Scientist: What surface does this binder cover? The target is a Nudix hydrolase domain-containing protein from the Parcubacteria group, possibly just one domain of it, and the binder is an 87-residue helical miniprotein.

Target: MTSKVSKSIGAIVVNDQHDVLLLFRTFQRFWEFPKEKPHPGESEDATLRRGLKEEIGVEKFEFIQPFREEVYFDFQLGDEMINRQITYFAVHTNDSIKISEEHSQVGWFTFEKAKERLQFDNYRRLVDKLQTVLPKSPFKRA

Starting binder: MDERLDRFLDGILFSDQALAAYMEEVEDEARRAFADPEEMARALEEFFGNLREARRRVAEGGDLAAIKREVERYVREFMERLERARQ

Here is the predicted structure of the unmutated complex.
Amino acid sequence: MTSKVSKSIGAIVVNDQHDVLLLFRTFQRFWEFPKEKPHPGESEDATLRRGLKEEIGVEKFEFIQPFREEVYFDFQLGDEMINRQITYFAVHTNDSIKISEEHSQVGWFTFEKAKERLQFDNYRRLVDKLQTVLPKSPFKRA
Amino acid sequence: MDERLDRFLDGILFSDQALAAYMEEVEDEARRAFADPEEMARALEEFFGNLREARRRVAEGGDLAAIKREVERYVREFMERLERARQ
Repeated sequence: MTSKVSKSIGAIVVNDQHDVLLLFRTFQRFWEFPKEKPHPGESEDATLRRGLKEEIGVEKFEFIQPFREEVYFDFQLGDEMINRQITYFAVHTNDSIKISEEHSQVGWFTFEKAKERLQFDNYRRLVDKLQTVLPKSPFKRA
Repeated sequence: MDERLDRFLDGILFSDQALAAYMEEVEDEARRAFADPEEMARALEEFFGNLREARRRVAEGGDLAAIKREVERYVREFMERLERARQ
């Protein structure tokens, strides 16, 4: 069996109200978190910073820790089995959002509404895990 | 039927996440191949629409073997369209 690993780095993005950012993929018609494929040799941190800027226009953010979660699944593409791996961090930002051409809609959703929009179980589980690490109160402004 | 082809078609017809991942790879290739974004959008919408319709027909009890042959044709035709666009 011929197989290949496909990696991406993504983020669950949260605002001051603890709403989660979701993006709607135009052609595939599903809601997702922002993510980016690393360049050769690019670290996870560098990939995340570049991806957030390119996908949603976010440059200022802080990590919500502890949170580093992985999603795995396989799919066949031509003669290859693709082992898809996406590492998700969680971040907090106050930046305005500017989506890329791959997405036609963007929204801030409560955790409950985000889980209603996300159609994959492994993504909904990420939201559940994030809820366990968030502080009870909204984030303070500096 | 080739085991790899059968796994591929099963992913398209029975796995939402496999289909979404496949569609993402196809979009990436299309963005590299088509010079005209509007032509690309029409091609993707037609192809992905055909895949979604095939899934609905399977879910409604349609003839799986026949639907698999149709999906294989849709994939082949779209890949040929991508190759022409790269020229």

Colleague: It covers a stretch of strands and loops with exposed aromatic and basic side chains. The binder's second helix crosses the target's Phe73, Phe75 and Phe120 and runs past Arg25, Lys35 and Lys37. Its third helix gathers around target Phe27, and its first reaches target Gln76. All the structures and outcomes here are computed predictions, not measurements.

Scientist: Taking the starting binder as the working design, would D16P count as an affinity-maturing swap?

Colleague: No, it is predicted to erode affinity. Binder Asp16, in the second helix, rests against target Phe120, which proline hardly reaches. Neighbouring binder Gln17 also loses its hydrogen bond to target Asn122. Proline's rigid backbone may unsettle this stretch.

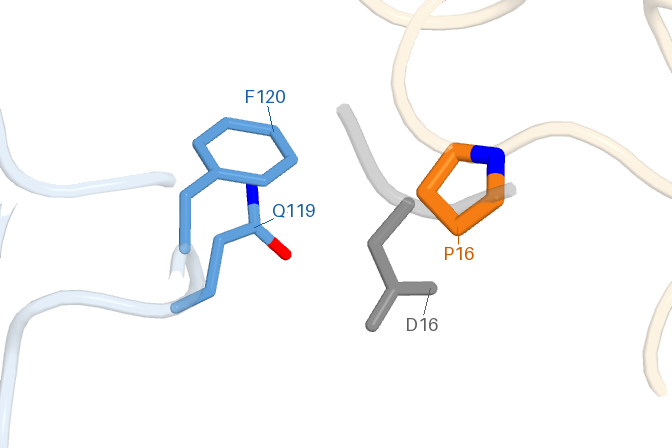
D16P near target Gln119 and Phe120, with the old side chain gray, the new one orange and target residues blue. In every panel, a dashed line is a polar contact in that particular model; the description keeps to bonds found in a majority of the models.

Scientist: Does E24K make a better or a worse binder?

Colleague: A far worse one, by prediction. Binder Glu24, midway along the second helix, forms salt bridges with target Arg25 and Lys35. Lysine loses both and puts a positive charge beside Arg25, probably turning attraction into repulsion.

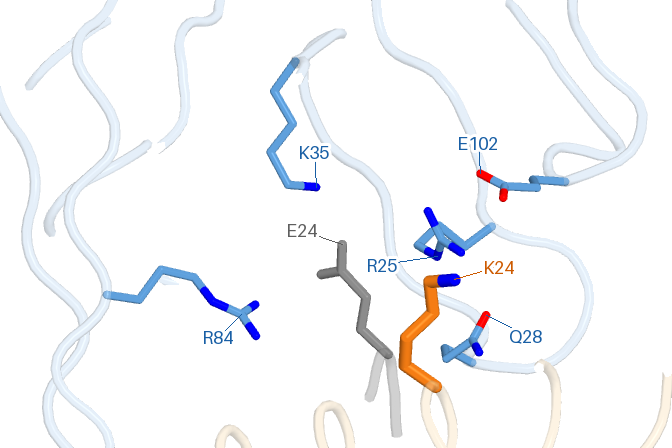
E24K with target Arg25, Gln28, Lys35, Arg84 and Glu102.

Scientist: Is a variant with A18S and A21G going to bind worse?

Colleague: No, about equally in the model. Both sit in the second helix. Binder Ala18 only grazes the target, whereas serine hydrogen-bonds to the backbone of target Asp74 and lies against Phe75. Glycine gives up most of Ala21's contact with target Phe73 and Phe75, and binder Glu24 gains a salt bridge to target Arg84. The gains and losses may cancel.

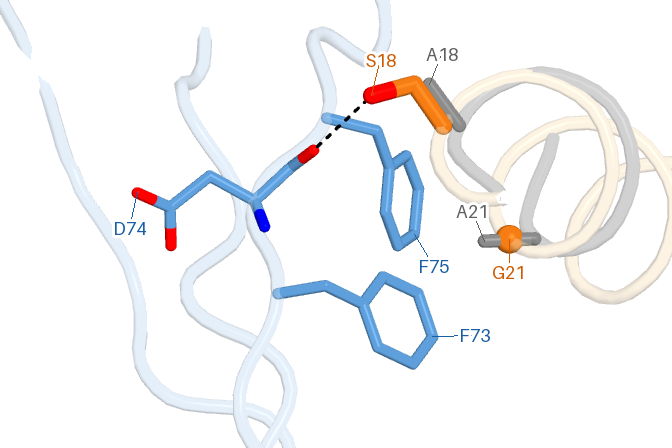
A18S and A21G with target Phe73, Asp74 and Phe75.

Scientist: Tell me whether Q17V raises binding.

Colleague: It doesn't; it lowers predicted binding. Binder Gln17 lies against target Phe73 and Phe120 while hydrogen-bonding to Asn122. Valine touches both rings and adds Phe75, but cannot make that bond, and binder Ala20 slips off Phe120. I infer that glutamine's reach and polar tip matter even among aromatics.

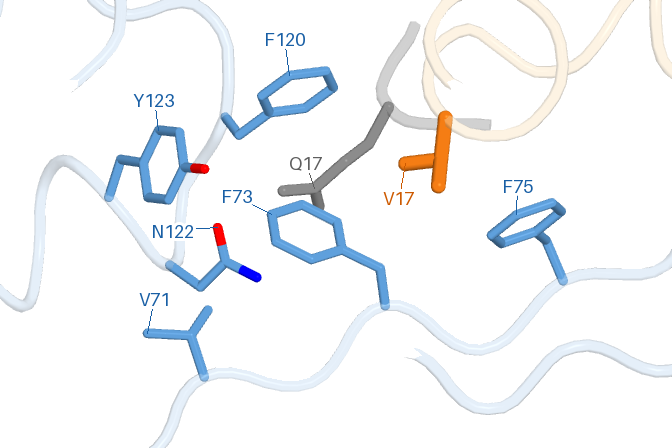
Q17V with target Phe73, Phe75, Phe120 and Asn122.

Scientist: What would you expect from A21G together with R52Y?

Colleague: Expect roughly unchanged binding. Binder Arg52, in the third helix, hydrogen-bonds to the backbone of target Phe27 and leans on Arg29 despite their like charges. Tyrosine keeps the Arg29 contact, removes the repulsion and bonds to the backbone of target Gln28 instead. Gly21 again draws back from the rings, while binder Glu24 trades target Arg25 for Arg84. Neither swap can be judged separately here.

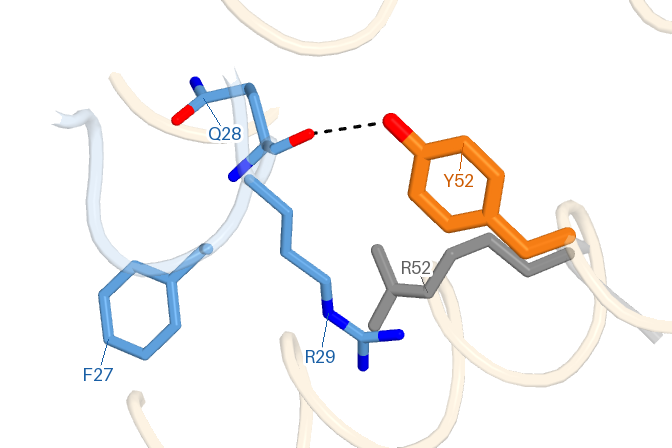
R52Y with target Phe27, Gln28 and Arg29.

Scientist: Would R7M with E24A mature affinity?

Colleague: No, predicted affinity falls sharply. Methionine drops the hydrogen bond from binder Arg7, in the first helix, to target Gln76. Alanine removes Glu24's salt bridges to target Arg25 and Lys35. Given E24K, I suspect the missing acid, though this round cannot separate the two.

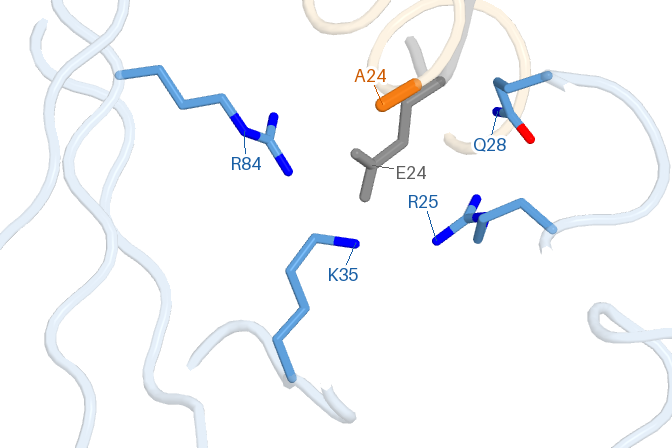
E24A with target Arg25, Gln28, Lys35 and Arg84.

Scientist: How about F48Y: better or worse?

Colleague: A worse binder, the model says. Binder Phe48 is among the third-helix residues surrounding target Phe27, and tyrosine keeps that contact. Farther off, binder Arg31 loses its salt bridge to target Glu101. The added hydroxyl may suit this nonpolar cluster poorly, but the local contacts don't explain the drop.

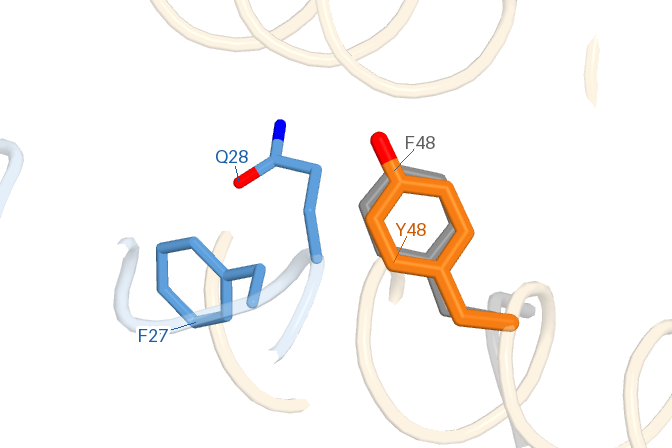
F48Y with target Phe27 and Gln28.

Scientist: Will the A18V variant bind worse?

Colleague: No, it is predicted to bind about equally. Valine settles against target Phe75, which binder Ala18 only brushes. A little more nonpolar contact at this spot seems to add little.

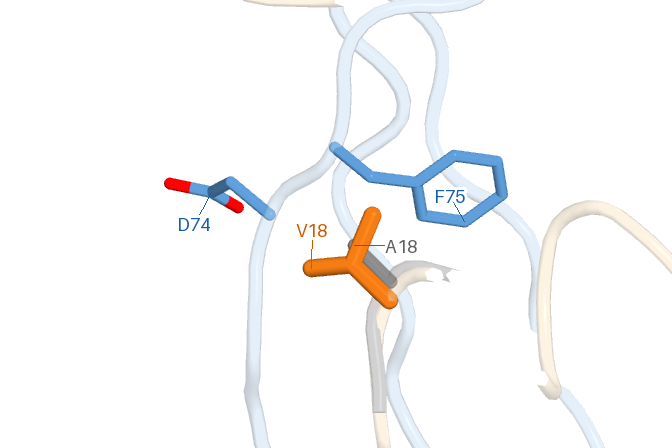
A18V with target Asp74 and Phe75.

Scientist: Do D16S and L44P together raise binding?

Colleague: They don't; computed binding drops. Serine mostly loses binder Asp16's contact with target Phe120, and the bond from binder Gln17 to target Asn122 goes too. Proline at 44 still touches target Phe27, as leucine does, but binder Ala41 no longer does. Proline could distort the third helix, so either swap may be responsible.

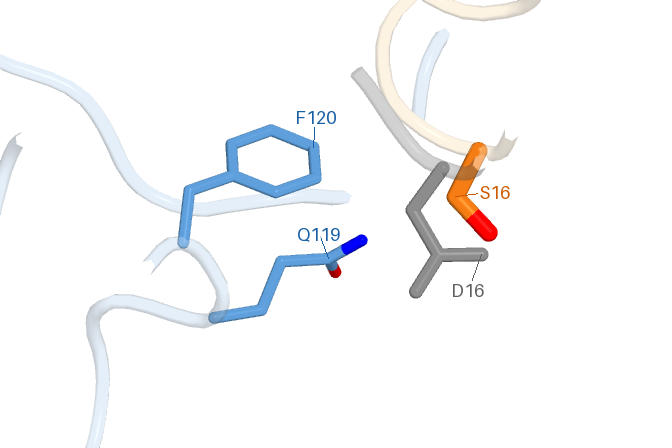
D16S with target Gln119 and Phe120.

Scientist: What should I expect from R4Q plus R52M?

Colleague: Much weaker binding, likely. Binder Arg4, in the first helix, lies against target Gln76 and Asp79; glutamine touches target Met1 instead, and binder Arg7 loses its bond to Gln76. Methionine at 52 gives up both the hydrogen bond to target Phe27's backbone and the Arg29 contact. Tyrosine keeps contacts of both kinds, so their loss may matter, but two sites change at once.

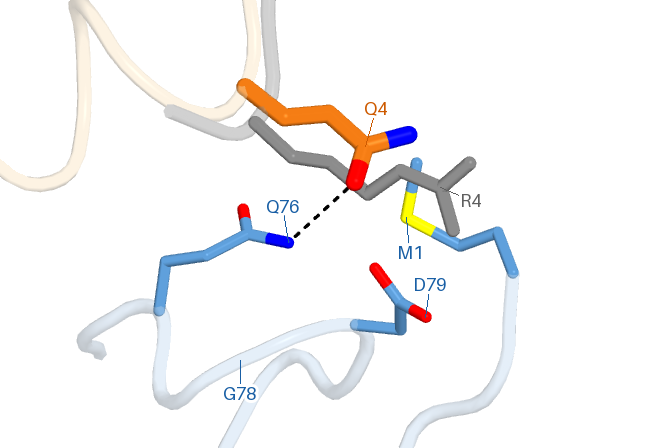
R4Q with target Met1, Gln76, Gly78 and Asp79.

Scientist: Is D28R an affinity-maturing swap?

Colleague: No, predicted affinity stays flat. Binder Asp28, late in the second helix, forms a salt bridge with target Lys37 but also sits near the acidic Glu102. Arginine rests against Lys37, like charge to like. Losing the repulsion from Glu102 may offset losing the bridge.

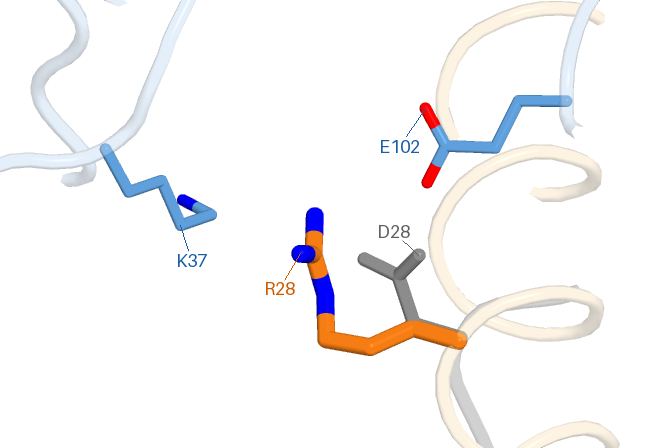
D28R with target Lys37 and Glu102.

Scientist: Do F8Q and A18K make the binder better or worse?

Colleague: Better, by prediction, and this becomes the working design. Binder Phe8, in the first helix, lies against target Gln76; glutamine keeps that contact and adds a hydrogen bond to the backbone of target Gly78. Lys18 lays its long side chain against target Phe75, and binder Arg7 picks up target Met81. Glutamine plausibly suits the exposed loop backbone better than a ring does, but the credit belongs to the pair.

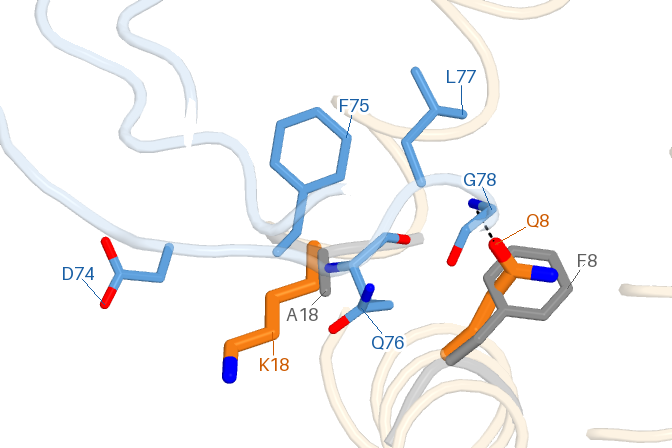
F8Q and A18K with target Asp74, Phe75, Gln76, Leu77 and Gly78.

Scientist: On that new working design, is D28Q going to bind worse?

Colleague: No, about equally in the model. Glutamine replaces the salt bridge to target Lys37 with a hydrogen bond and carries no charge to repel Glu102. With acidic, basic and neutral side chains faring alike, binder position 28 looks tolerant.

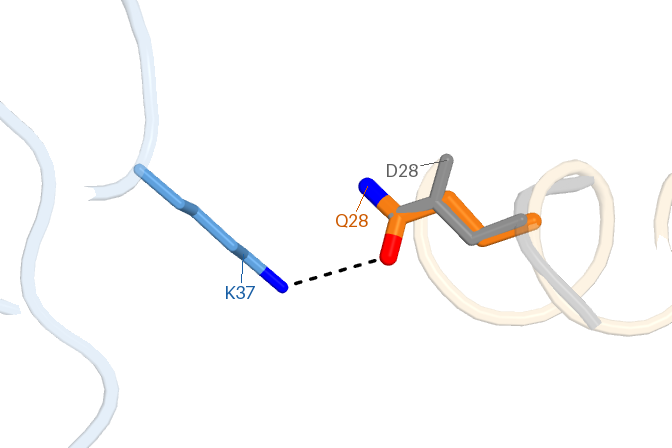
D28Q with target Lys37.

Scientist: Does Q17N with L44F raise binding?

Colleague: It doesn't; predicted binding is far lower. Asparagine is one carbon shorter than binder Gln17, and it keeps target Phe120 but loses Phe73 and the bond to Asn122. Phenylalanine at 44 still meets target Phe27, but binder Glu27 and Met40 lose touch with that ring, perhaps through crowding. The Asn122 loss echoes Q17V, although either swap could contribute.

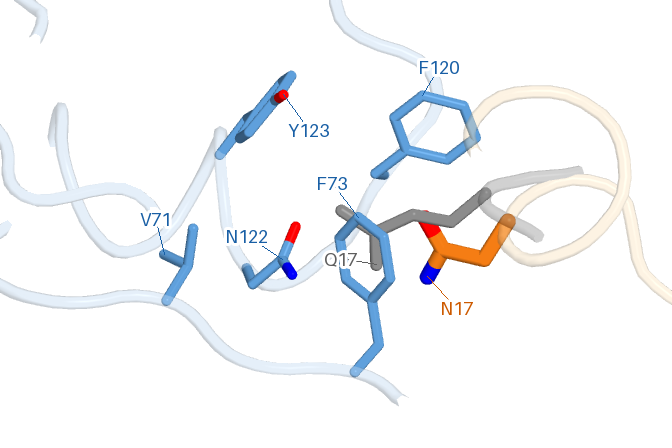
Q17N with target Val71, Phe73, Phe120, Asn122 and Tyr123.

Scientist: What would you expect from R4S?

Colleague: Expect roughly unchanged binding. In the working design, binder Arg4 touches target Gln76 and forms a salt bridge with Asp79; serine scarcely reaches either. Those contacts seem dispensable. That points toward R52M in the earlier pair, though both the replacement and the background differ.

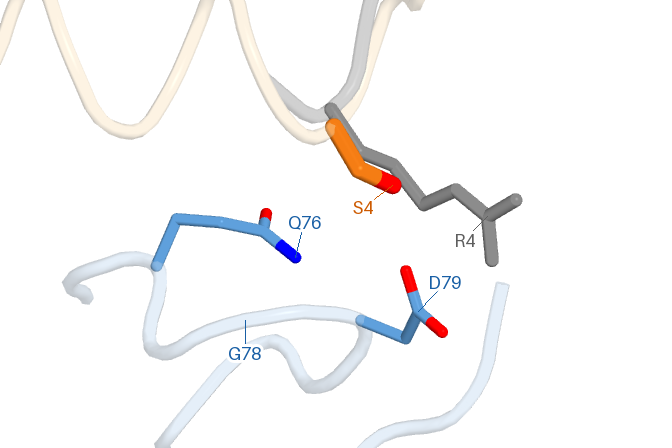
R4S with target Gln76, Gly78 and Asp79.

Scientist: Would D28R combined with P37K mature affinity?

Colleague: No, it stays flat in the prediction. Binder Pro37, in the third helix, has no stable contact, and lysine there gains a salt bridge to target Glu101. Arg28 loses the bridge to target Lys37 and sits near the like-charged Arg84. Binder Glu24 and Glu25 switch from target Arg25 and Lys37, respectively, to Arg84. The charges appear to change partners without net benefit.

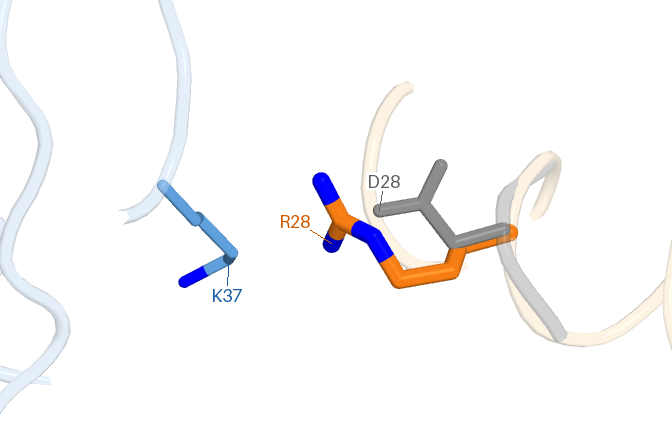
D28R with target Lys37.

Scientist: And A21G alone: a better or a worse binder?

Colleague: A better one, as modelled, so it joins the working design. Glycine loses most of binder Ala21's contact with target Phe73 and Phe75, while binder Glu24 adds a salt bridge to target Arg84 and keeps those to Arg25 and Lys35. Removing the methyl may let the helix settle differently. But the Arg84 bridge also appears in flat and weaker variants, and both earlier pairs containing A21G are flat. The benefit may depend on context, and the contacts don't fully explain it.

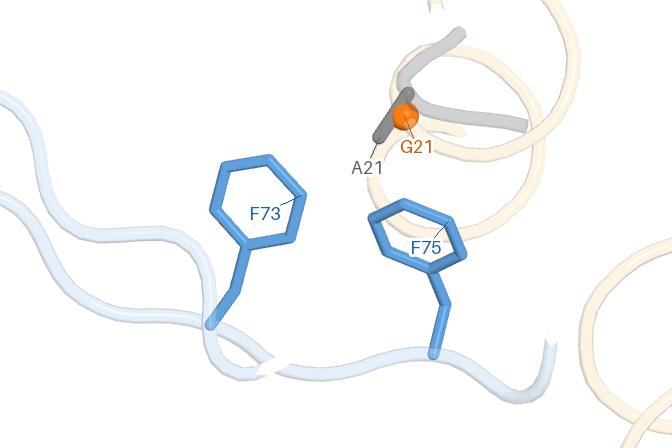
A21G with target Phe73 and Phe75.

Scientist: Which design comes out best overall?

Colleague: The one carrying F8Q, A18K and A21G. It is predicted to bind better than the starting binder, with a confidently modelled interface.

Final binder: MDERLDRQLDGILFSDQKLAGYMEEVEDEARRAFADPEEMARALEEFFGNLREARRRVAEGGDLAAIKREVERYVREFMERLERARQ

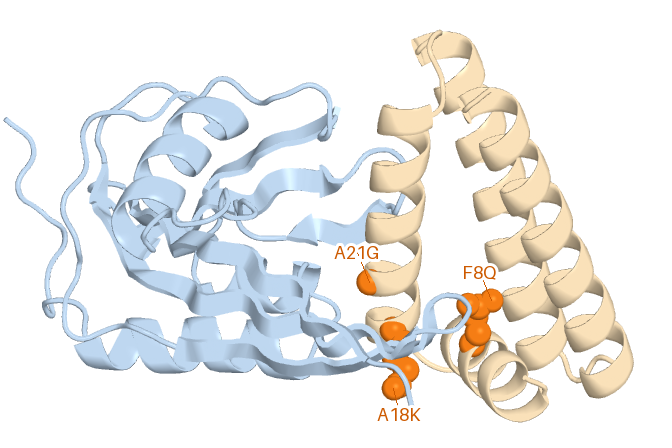
The whole final complex, with the target pale blue, the binder pale orange and the side chains that differ from the start as orange spheres.

Scientist: So what does this target want from a binder?

Colleague: The predictions favor an acid at binder position 24, facing target Arg25, Lys35 and Arg84, and glutamine at 17, long enough to span target Phe73 and Phe120 and bond to Asn122. They favor keeping Asp16 against target Phe120, and Leu44 and Phe48 around target Phe27, with a side chain at 52 that can hydrogen-bond to the nearby target backbone. Binder Gln8 and Lys18 are favored as a pair along the target's Phe75 to Gly78 stretch, and with them, glycine at 21. Binder positions 4 and 28 look more forgiving.

The predictions argue against a positive charge at 24, shorter side chains at 17, proline at 16 and tyrosine at 48. Alanine at 24, serine at 16, proline or phenylalanine at 44 and methionine at 52 are also suspect, though each appears only alongside another swap.